# Antibody swaps against a Bilophila type III secretion system chaperone

Target chaperone: MTAQELLQELGNVLGIKPQCGEAGTCRIFFDDDAVDFEAVDETFFLIAEVGSVPAGNREAVYARLLTANLFGAQTGGATLGLNEDKGIVVLHRALPLPSDYAPFEVALERFVKSLRYWKEWFALAASAPAAPSNEGAFVPGQGMMRV

Starting Fv, with heavy (HC) and light (LC) chains each numbered sequentially: VH: QVQLPESGPRLVKPSETLSLTCSVSGESITSEDYFWTWIRQHPGKGLEWIGNIYYGLPPIYSPSLKTRLTISIDTSKNQFYLRLNSATAADTAVYYCARLVDFIDEDADFIRALDVWGQGTTVTVSS VL: DIVMTQSPLSLPVTPGEPASISCRSSQSFSKYFDNDGLDWYLQKPGQSPQLLIYLVSKRFSGVPDRFSGSGSGTYFTLKISRVEAEDVGVYYCMQSKGYPLTFGQGTKVEIK

A model of the two together, with the target as the first chain:
Amino acid sequence: MTAQELLQELGNVLGIKPQCGEAGTCRIFFDDDAVDFEAVDETFFLIAEVGSVPAGNREAVYARLLTANLFGAQTGGATLGLNEDKGIVVLHRALPLPSDYAPFEVALERFVKSLRYWKEWFALAASAPAAPSNEGAFVPGQGMMRV
Amino acid sequence: QVQLPESGPRLVKPSETLSLTCSVSGESITSEDYFWTWIRQHPGKGLEWIGNIYYGLPPIYSPSLKTRLTISIDTSKNQFYLRLNSATAADTAVYYCARLVDFIDEDADFIRALDVWGQGTTVTVSS
Amino acid sequence: DIVMTQSPLSLPVTPGEPASISCRSSQSFSKYFDNDGLDWYLQKPGQSPQLLIYLVSKRFSGVPDRFSGSGSGTYFTLKISRVEAEDVGVYYCMQSKGYPLTFGQGTKVEIK
Repeated sequence: MTAQELLQELGNVLGIKPQCGEAGTCRIFFDDDAVDFEAVDETFFLIAEVGSVPAGNREAVYARLLTANLFGAQTGGATLGLNEDKGIVVLHRALPLPSDYAPFEVALERFVKSLRYWKEWFALAASAPAAPSNEGAFVPGQGMMRV
Repeated sequence: QVQLPESGPRLVKPSETLSLTCSVSGESITSEDYFWTWIRQHPGKGLEWIGNIYYGLPPIYSPSLKTRLTISIDTSKNQFYLRLNSATAADTAVYYCARLVDFIDEDADFIRALDVWGQGTTVTVSS
Repeated sequence: DIVMTQSPLSLPVTPGEPASISCRSSQSFSKYFDNDGLDWYLQKPGQSPQLLIYLVSKRFSGVPDRFSGSGSGTYFTLKISRVEAEDVGVYYCMQSKGYPLTFGQGTKVEIK
């Protein structure tokens, strides 16, 4: 199946119509979670924004993301990447074309589940104050004692 | 053999601060797969989640307690702490520390479950 | 907050017979391409709670296969195929889909 055939079949399965832009990029919302689809030659990219790079505790956050990326073990085979120019973390995956629908749907399901997990995790990380007086578990208004 | 003994005063006077320590043994409190959690159980009642903390991130608090609640971590002692200000008789309970598994596996199955519990410590808030 | 409601609250049983406990959530967990974050815990008399089932139906390590979980959406069930005397205690469901984490009220299982 081509990228257009995969998206058409997905739309039939989900009971939706994908919204495609002029450049051939399509976006589908899985509830509040947007996934962009882009075909380039024989590659079909899944792309989604996870969250903004946090102001503080970056060492711990980046170490966690690097661990998650190891062999794709905690990303459903996708990659967590840093878009430094926009200050965002992006989940992305390259899939081969042509493809049968079944393996495409499995990869997409893993991608959406991973996206939801990492968006929640990253939203928590983004709530940390930039310069806590305590080890990176500081919350505004928290009375911190050194122990 | 991960163990999570709770410790602290068993009797707290009203308006004072309830303070508890959970000592983590058998693994590092900085493990990437775990949040460290406080749960309580009022006399003759069910379980109530209080909050949890992950190394390097802000704690997550129960909305009903968050104005009085502080959870913190000390990685050098491999411990995490509960402080509940302005204690009342309604805070009388058994307090548990627990380990919350929180990760996503290779099939993208999200796991969030309390797999290790401390023995619990009874705290009484009374004059 | 997601409210978890268990039924029954008290369940007297005869050893060797089946038992069933239900848990209902105030919000649906069913989303397309999503997980159901629903766990079951047992608190035996005088003990701390222990994990039995996670992700609706997955048995935790060391949990006997007489325990099974099922359900989706707003309705979940824990079944014990043949109750044993060691199965007495209070059973709790917990939703882990979102914060705050919330437990059901508990179901007390005791021998008749």

All structures and binding effects here come from computational modelling rather than measurement.

## HC CDR3 and CDR1

HC Asp107 and Arg112 form salt bridges with target Arg110 and Glu120. What happens with HC p.Asp107Gln and p.Arg112Gln?

The predicted effect is negative, so the starting design remains the parent, the best so far. Both glutamines only graze their partners, suggesting that charge matters in at least one pair.

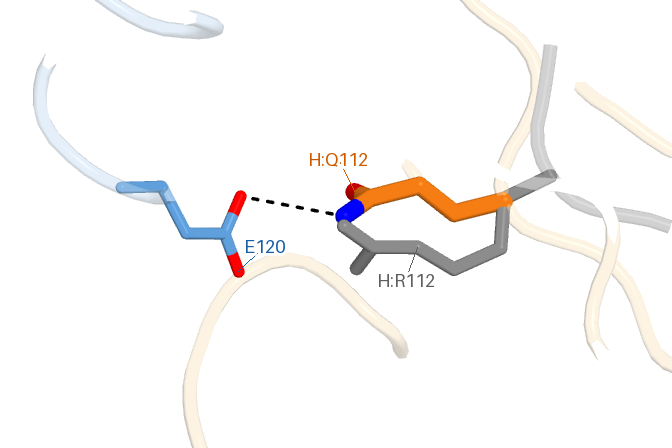
HC p.Arg112Gln near Glu120, with the old side chain gray, the new orange and target residues blue. The close-ups each come from a single predicted structure, whose polar contacts are dashed; a bond that most other predictions lack is treated as absent in the text.

HC Ile104 rests against target Gln74, Ser114, Tyr117 and Trp118, while HC Glu106 hydrogen-bonds to target Ala73, backbone to backbone. How do HC p.Ile104Asn and p.Glu106Asn fare?

Their predicted effect is strongly negative. The pose shifts, and although the Ala73 bond survives, HC Asn104 trades both aromatic contacts for a hydrogen bond to Ser114. That may be a poor exchange.

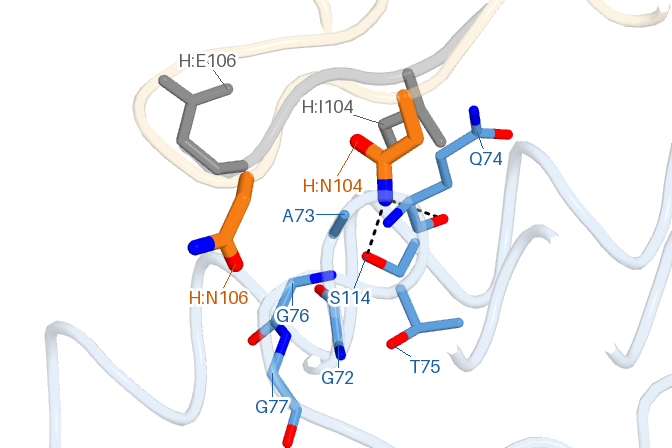
HC p.Ile104Asn and p.Glu106Asn near target Ala73, Gln74 and Ser114.

HC Glu32 touches target Arg64 and hydrogen-bonds to Thr67. What if HC p.Glu32Gly accompanies p.Ile104Val, which shortens the side chain beside target Trp118?

The mutant shows a strongly negative predicted effect. Glycine makes no lasting contact, and valine misses target Ser114 and Trp118. Either loss could contribute.

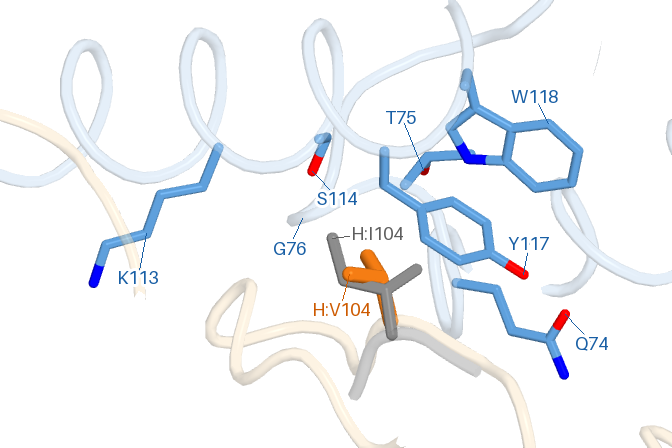
HC p.Ile104Val near target Gln74, Ser114, Tyr117 and Trp118.

## HC CDR2 and the other contact loops

HC Leu57 lies against target Trp121, Leu124 and Ala125; LC Tyr32, in CDR1, touches target Leu14. What follows from HC p.Leu57Arg with LC p.Tyr32Leu?

The predicted effect is about neutral, and the parent stays. In a shifted pose, arginine leaves Leu124 but hydrogen-bonds to the Trp121 backbone, while LC Leu32 adds target Phe30. Gains and losses may cancel.

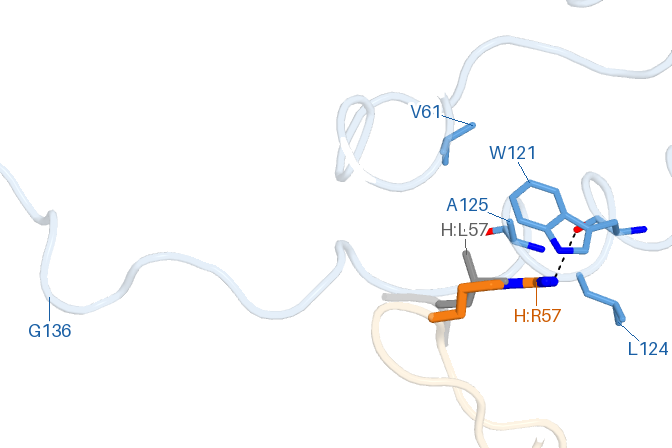
HC p.Leu57Arg near target Trp121, Leu124 and Ala125.

HC Ile104 meets target Tyr117 and Trp118, and HC Arg112 pairs with target Glu120. What do HC p.Ile104Val and p.Arg112Val do?

Together they have a strongly negative predicted effect. No reliable pose emerges, so contacts cannot explain it, though valine cannot form the salt bridge.

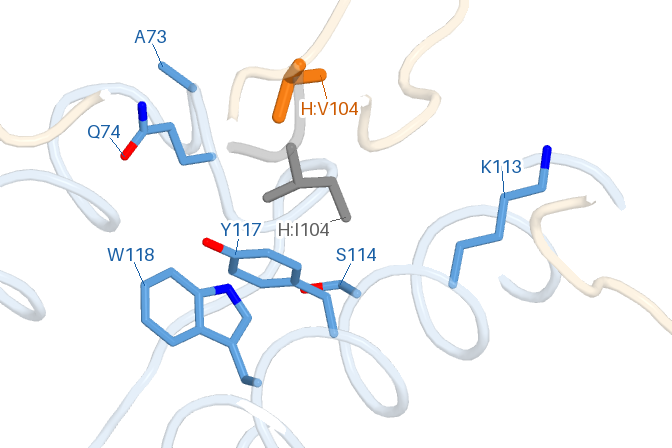
HC p.Ile104Val near target Ser114, Tyr117 and Trp118.

HC Leu57 covers part of the target's Trp121 patch, whereas HC Tyr61 has no persistent contact. What comes of HC p.Leu57Gly and p.Tyr61Phe?

The predicted effect is essentially nil, and neither is kept. Glycine only brushes target Asn57 and Ala125, and HC Phe61 stays uninvolved. HC Phe35 now reaches Trp121, perhaps compensating for a dispensable leucine.

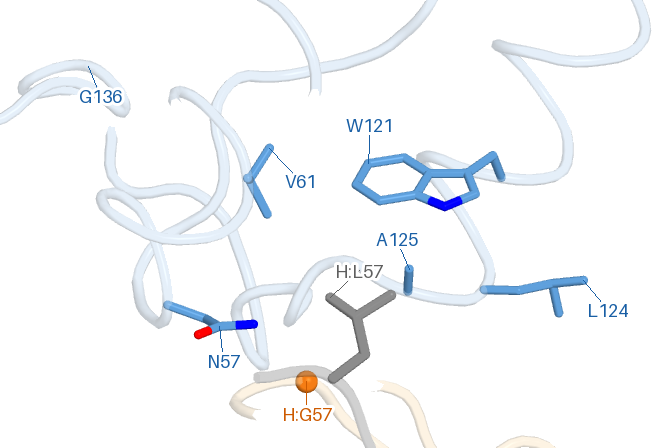
HC p.Leu57Gly near target Asn57, Trp121 and Ala125.

LC Phe33 nestles among target Phe30, Glu105, Leu108, Glu109 and Val112. How does LC p.Phe33Leu perform with HC p.Leu57Lys, beside target Trp121?

A strongly negative effect is predicted. The model finds no dependable pose, leaving the cause open: leucine may underfill the ring's site, or lysine may be unwelcome.

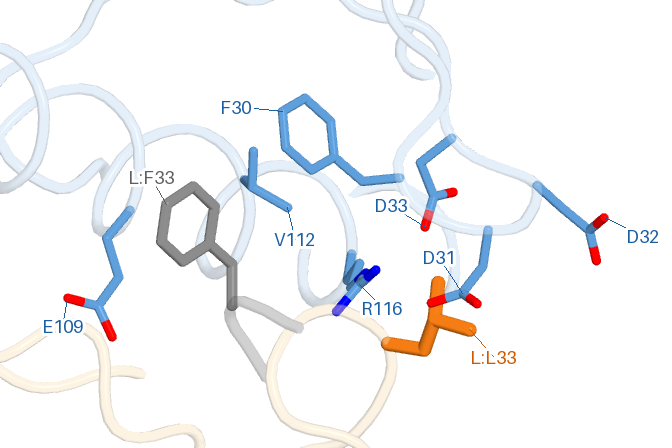
LC p.Phe33Leu, overlaid on the parent's pose, near target Phe30, Glu109 and Val112.

HC Leu57 and Ile104 touch target Trp121 and Trp118, respectively. What if one grows and the other shrinks, through HC p.Leu57Phe and p.Ile104Val?

Again the predicted effect is strongly negative. Phenylalanine reaches target Ala60 and Val61, but the pose moves, HC Glu32 loses its contacts, and valine misses target Ser114 and Trp118. Three poor mutants share this valine, making it the likelier cause, though it is never tested alone.

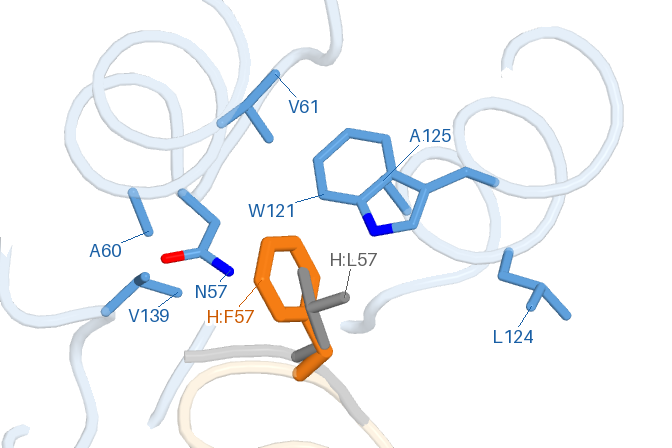
HC p.Leu57Phe near target Ala60, Val61, Trp121 and Ala125.

In CDR3, HC Phe103 skims target Arg64 and Tyr117, and HC Asp107 pairs with target Arg110. What about HC p.Phe103Pro and p.Asp107Asn?

The pair's predicted effect is strongly negative. The salt bridge becomes a neutral hydrogen bond, proline makes no stable contact, and HC Asp102 loses a hydrogen bond to Tyr117 as the pose shifts. Lost charge or a constrained backbone could be responsible.

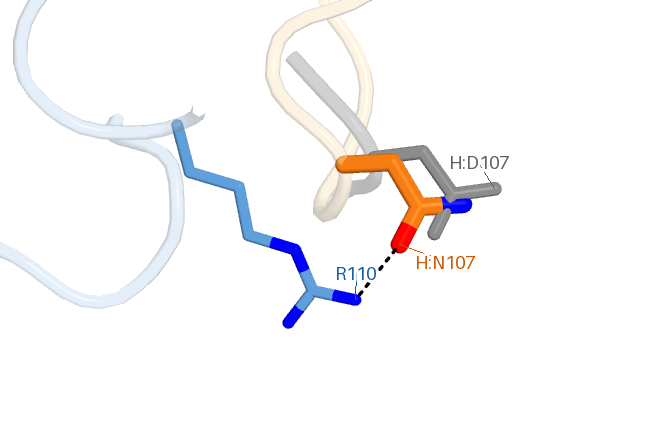
HC p.Asp107Asn beside target Arg110.

## LC CDR1 and the HC loops

LC Tyr32 touches target Leu14, and LC Asn35 lies against target Lys113. What results from LC p.Tyr32Ile and p.Asn35Asp?

The predicted effect is positive, and this mutant becomes the parent. The pose adjusts, and LC Ile32 leaves Leu14 but hydrogen-bonds through its backbone to target Asp31 as well as Arg116. LC Asp35 forms a salt bridge with Lys113. Charge pairing plausibly helps, but neither swap is isolated.

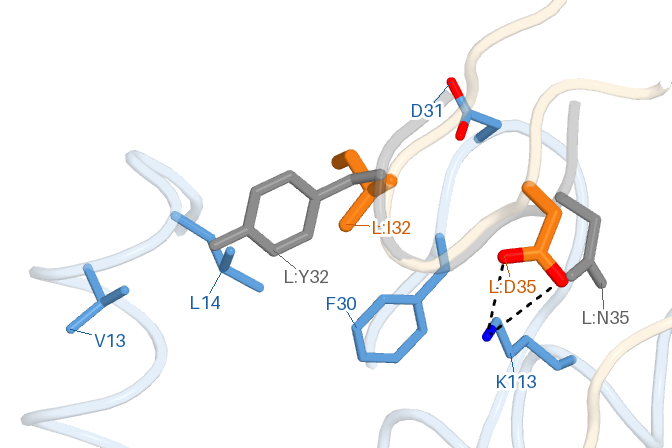
LC p.Tyr32Ile and p.Asn35Asp near target Leu14, Asp31 and Lys113.

LC Lys31 now touches target Asp31 and the like-charged Arg116, while HC Leu57 still meets target Trp121. How do LC p.Lys31Gln and HC p.Leu57Lys compare with this parent?

They give a strongly negative predicted effect. Glutamine keeps both contacts without the repulsion, and lysine hydrogen-bonds to the Trp121 backbone, but HC Phe35 and Pro58 lose target Leu124. Since arginine is tolerated at HC 57, charge alone seems an insufficient explanation.

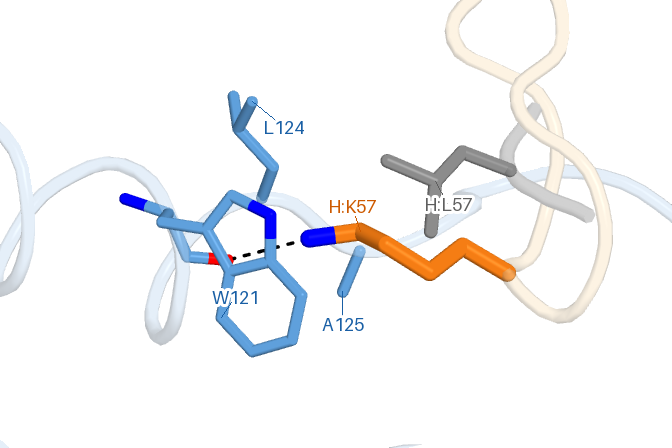
HC p.Leu57Lys near target Trp121, Leu124 and Ala125.

HC Leu57 contacts target Trp121, Leu124 and Ala125, and HC Phe110 leans on target Tyr117. What is the effect of HC p.Leu57Tyr with p.Phe110Ile?

It is predicted to be about neutral, so the parent stands. Both replacements keep those partners despite a shifted pose, suggesting some freedom in side-chain shape.

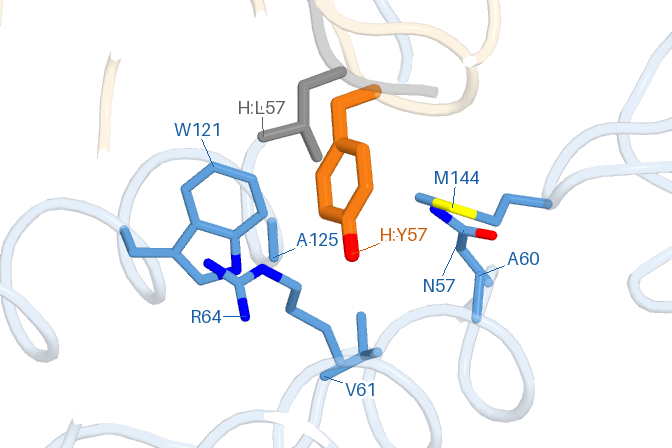
HC p.Leu57Tyr near target Val61, Trp121 and Ala125.

HC Glu32 hydrogen-bonds to target Thr67, and HC Phe110 adjoins target Tyr117. Where do HC p.Glu32Gly and p.Phe110Tyr lead?

To a negative predicted effect. Tyrosine preserves the Tyr117 contact, but glycine offers only a backbone bond to target Arg64. Both mutants with this glycine fall behind, hinting that the glutamate is useful.

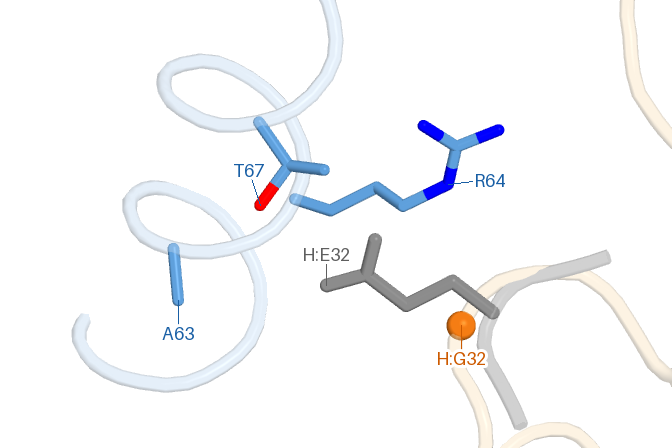
HC p.Glu32Gly near target Arg64 and Thr67.

HC Ile104 touches target Gln74, Ser114 and Tyr117; LC Phe33 occupies the site around target Phe30 and Val112. What changes with HC p.Ile104His and LC p.Phe33Tyr?

Here too the predicted effect is negative. Tyrosine gains a hydrogen bond to target Glu105, and histidine one to the Gln74 backbone. However, histidine leaves Tyr117, and the shifted pose breaks HC Glu106's bond to target Ala73. The new bonds apparently do not cover these losses.

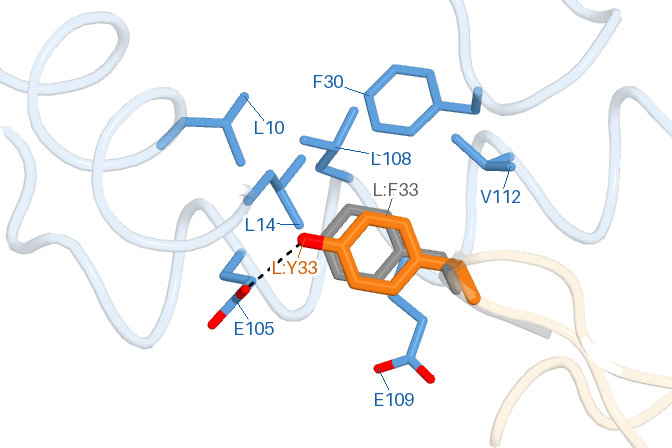
LC p.Phe33Tyr near target Phe30, Glu105 and Val112.

## HC CDR3 around target Ala73 and Tyr117

HC Phe103 makes only glancing contact with target Gln74 and Tyr117, and HC Glu106 holds target Ala73 through its backbone. What do HC p.Phe103Asn and p.Glu106Tyr bring?

They bring a positive predicted effect, and both enter the parent. The pose shifts, and HC Asn103 hydrogen-bonds to Tyr117 through its backbone. HC Tyr106 keeps the Ala73 bond while covering target Ala73, Gly76, Gly77 and Arg110. Glycines leave room for a flat ring, which may explain the gain, although either swap could contribute.

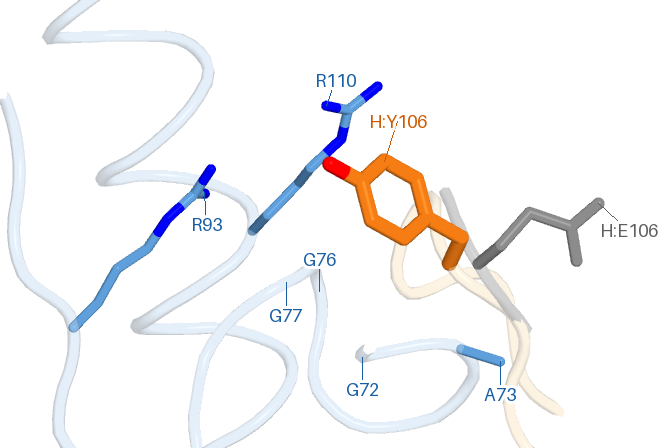
HC p.Glu106Tyr near target Ala73, Gly76, Gly77 and Arg110.

HC Asp102 hydrogen-bonds to target Tyr117 through both side chain and backbone; LC Tyr99, in CDR3, grazes target Ala123. How do HC p.Asp102Leu and LC p.Tyr99Thr turn out?

The effect is predicted to be strongly negative, and the parent is retained. Leucine reaches target Trp121 but cannot make the side-chain hydrogen bond, and HC Arg112 loses contact with Tyr117. Threonine only brushes target Leu124. The disturbance around Tyr117 is the likelier cause.

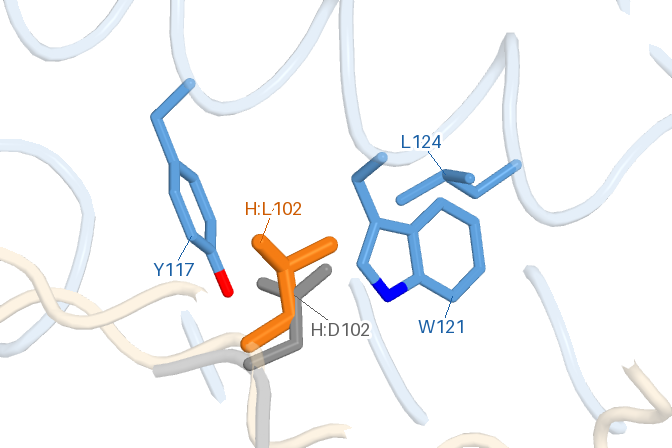
HC p.Asp102Leu near target Tyr117, Trp121 and Leu124.

## The whole interface

The best design carries HC p.Phe103Asn and p.Glu106Tyr with LC p.Tyr32Ile and p.Asn35Asp. Its predicted effect relative to the start is strongly positive, and its interface is confidently modelled.

Final Fv: VH: QVQLPESGPRLVKPSETLSLTCSVSGESITSEDYFWTWIRQHPGKGLEWIGNIYYGLPPIYSPSLKTRLTISIDTSKNQFYLRLNSATAADTAVYYCARLVDNIDYDADFIRALDVWGQGTTVTVSS VL: DIVMTQSPLSLPVTPGEPASISCRSSQSFSKIFDDDGLDWYLQKPGQSPQLLIYLVSKRFSGVPDRFSGSGSGTYFTLKISRVEAEDVGVYYCMQSKGYPLTFGQGTKVEIK

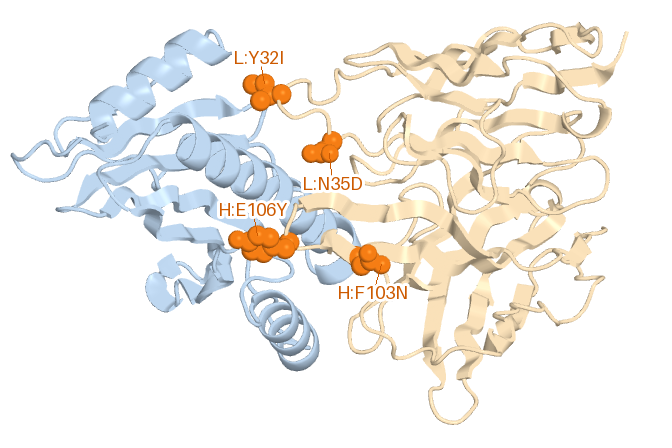
The final complex, with the target pale blue, the binder pale orange and changed side chains as orange spheres.

Because the swaps come in pairs, preferences at single positions are inferences. The predictions favor an HC CDR3 that surrounds target Tyr117, with a hydrogen-bonding aspartate at HC 102, asparagine at 103, isoleucine at 104 and a hydrophobic side chain at 110. They also favor tyrosine at HC 106 against the target's Ala73–Gly77 loop.

Along the target helix, they favor complementary charges: HC Asp107 for Arg110, LC Asp35 for Lys113 and HC Arg112 for Glu120. On the flanks, HC Glu32 holds target Thr67, LC Ile32 bonds to target Asp31 and Arg116 through its backbone, and LC Phe33 sits against target Phe30 and Val112. HC 57 is more permissive, accepting glycine, arginine or tyrosine.

The predictions argue against shrinking HC Ile104 or making it polar, neutralizing the salt bridges, removing the acids at HC 32 or 102, and placing proline at HC 103 or lysine at HC 57.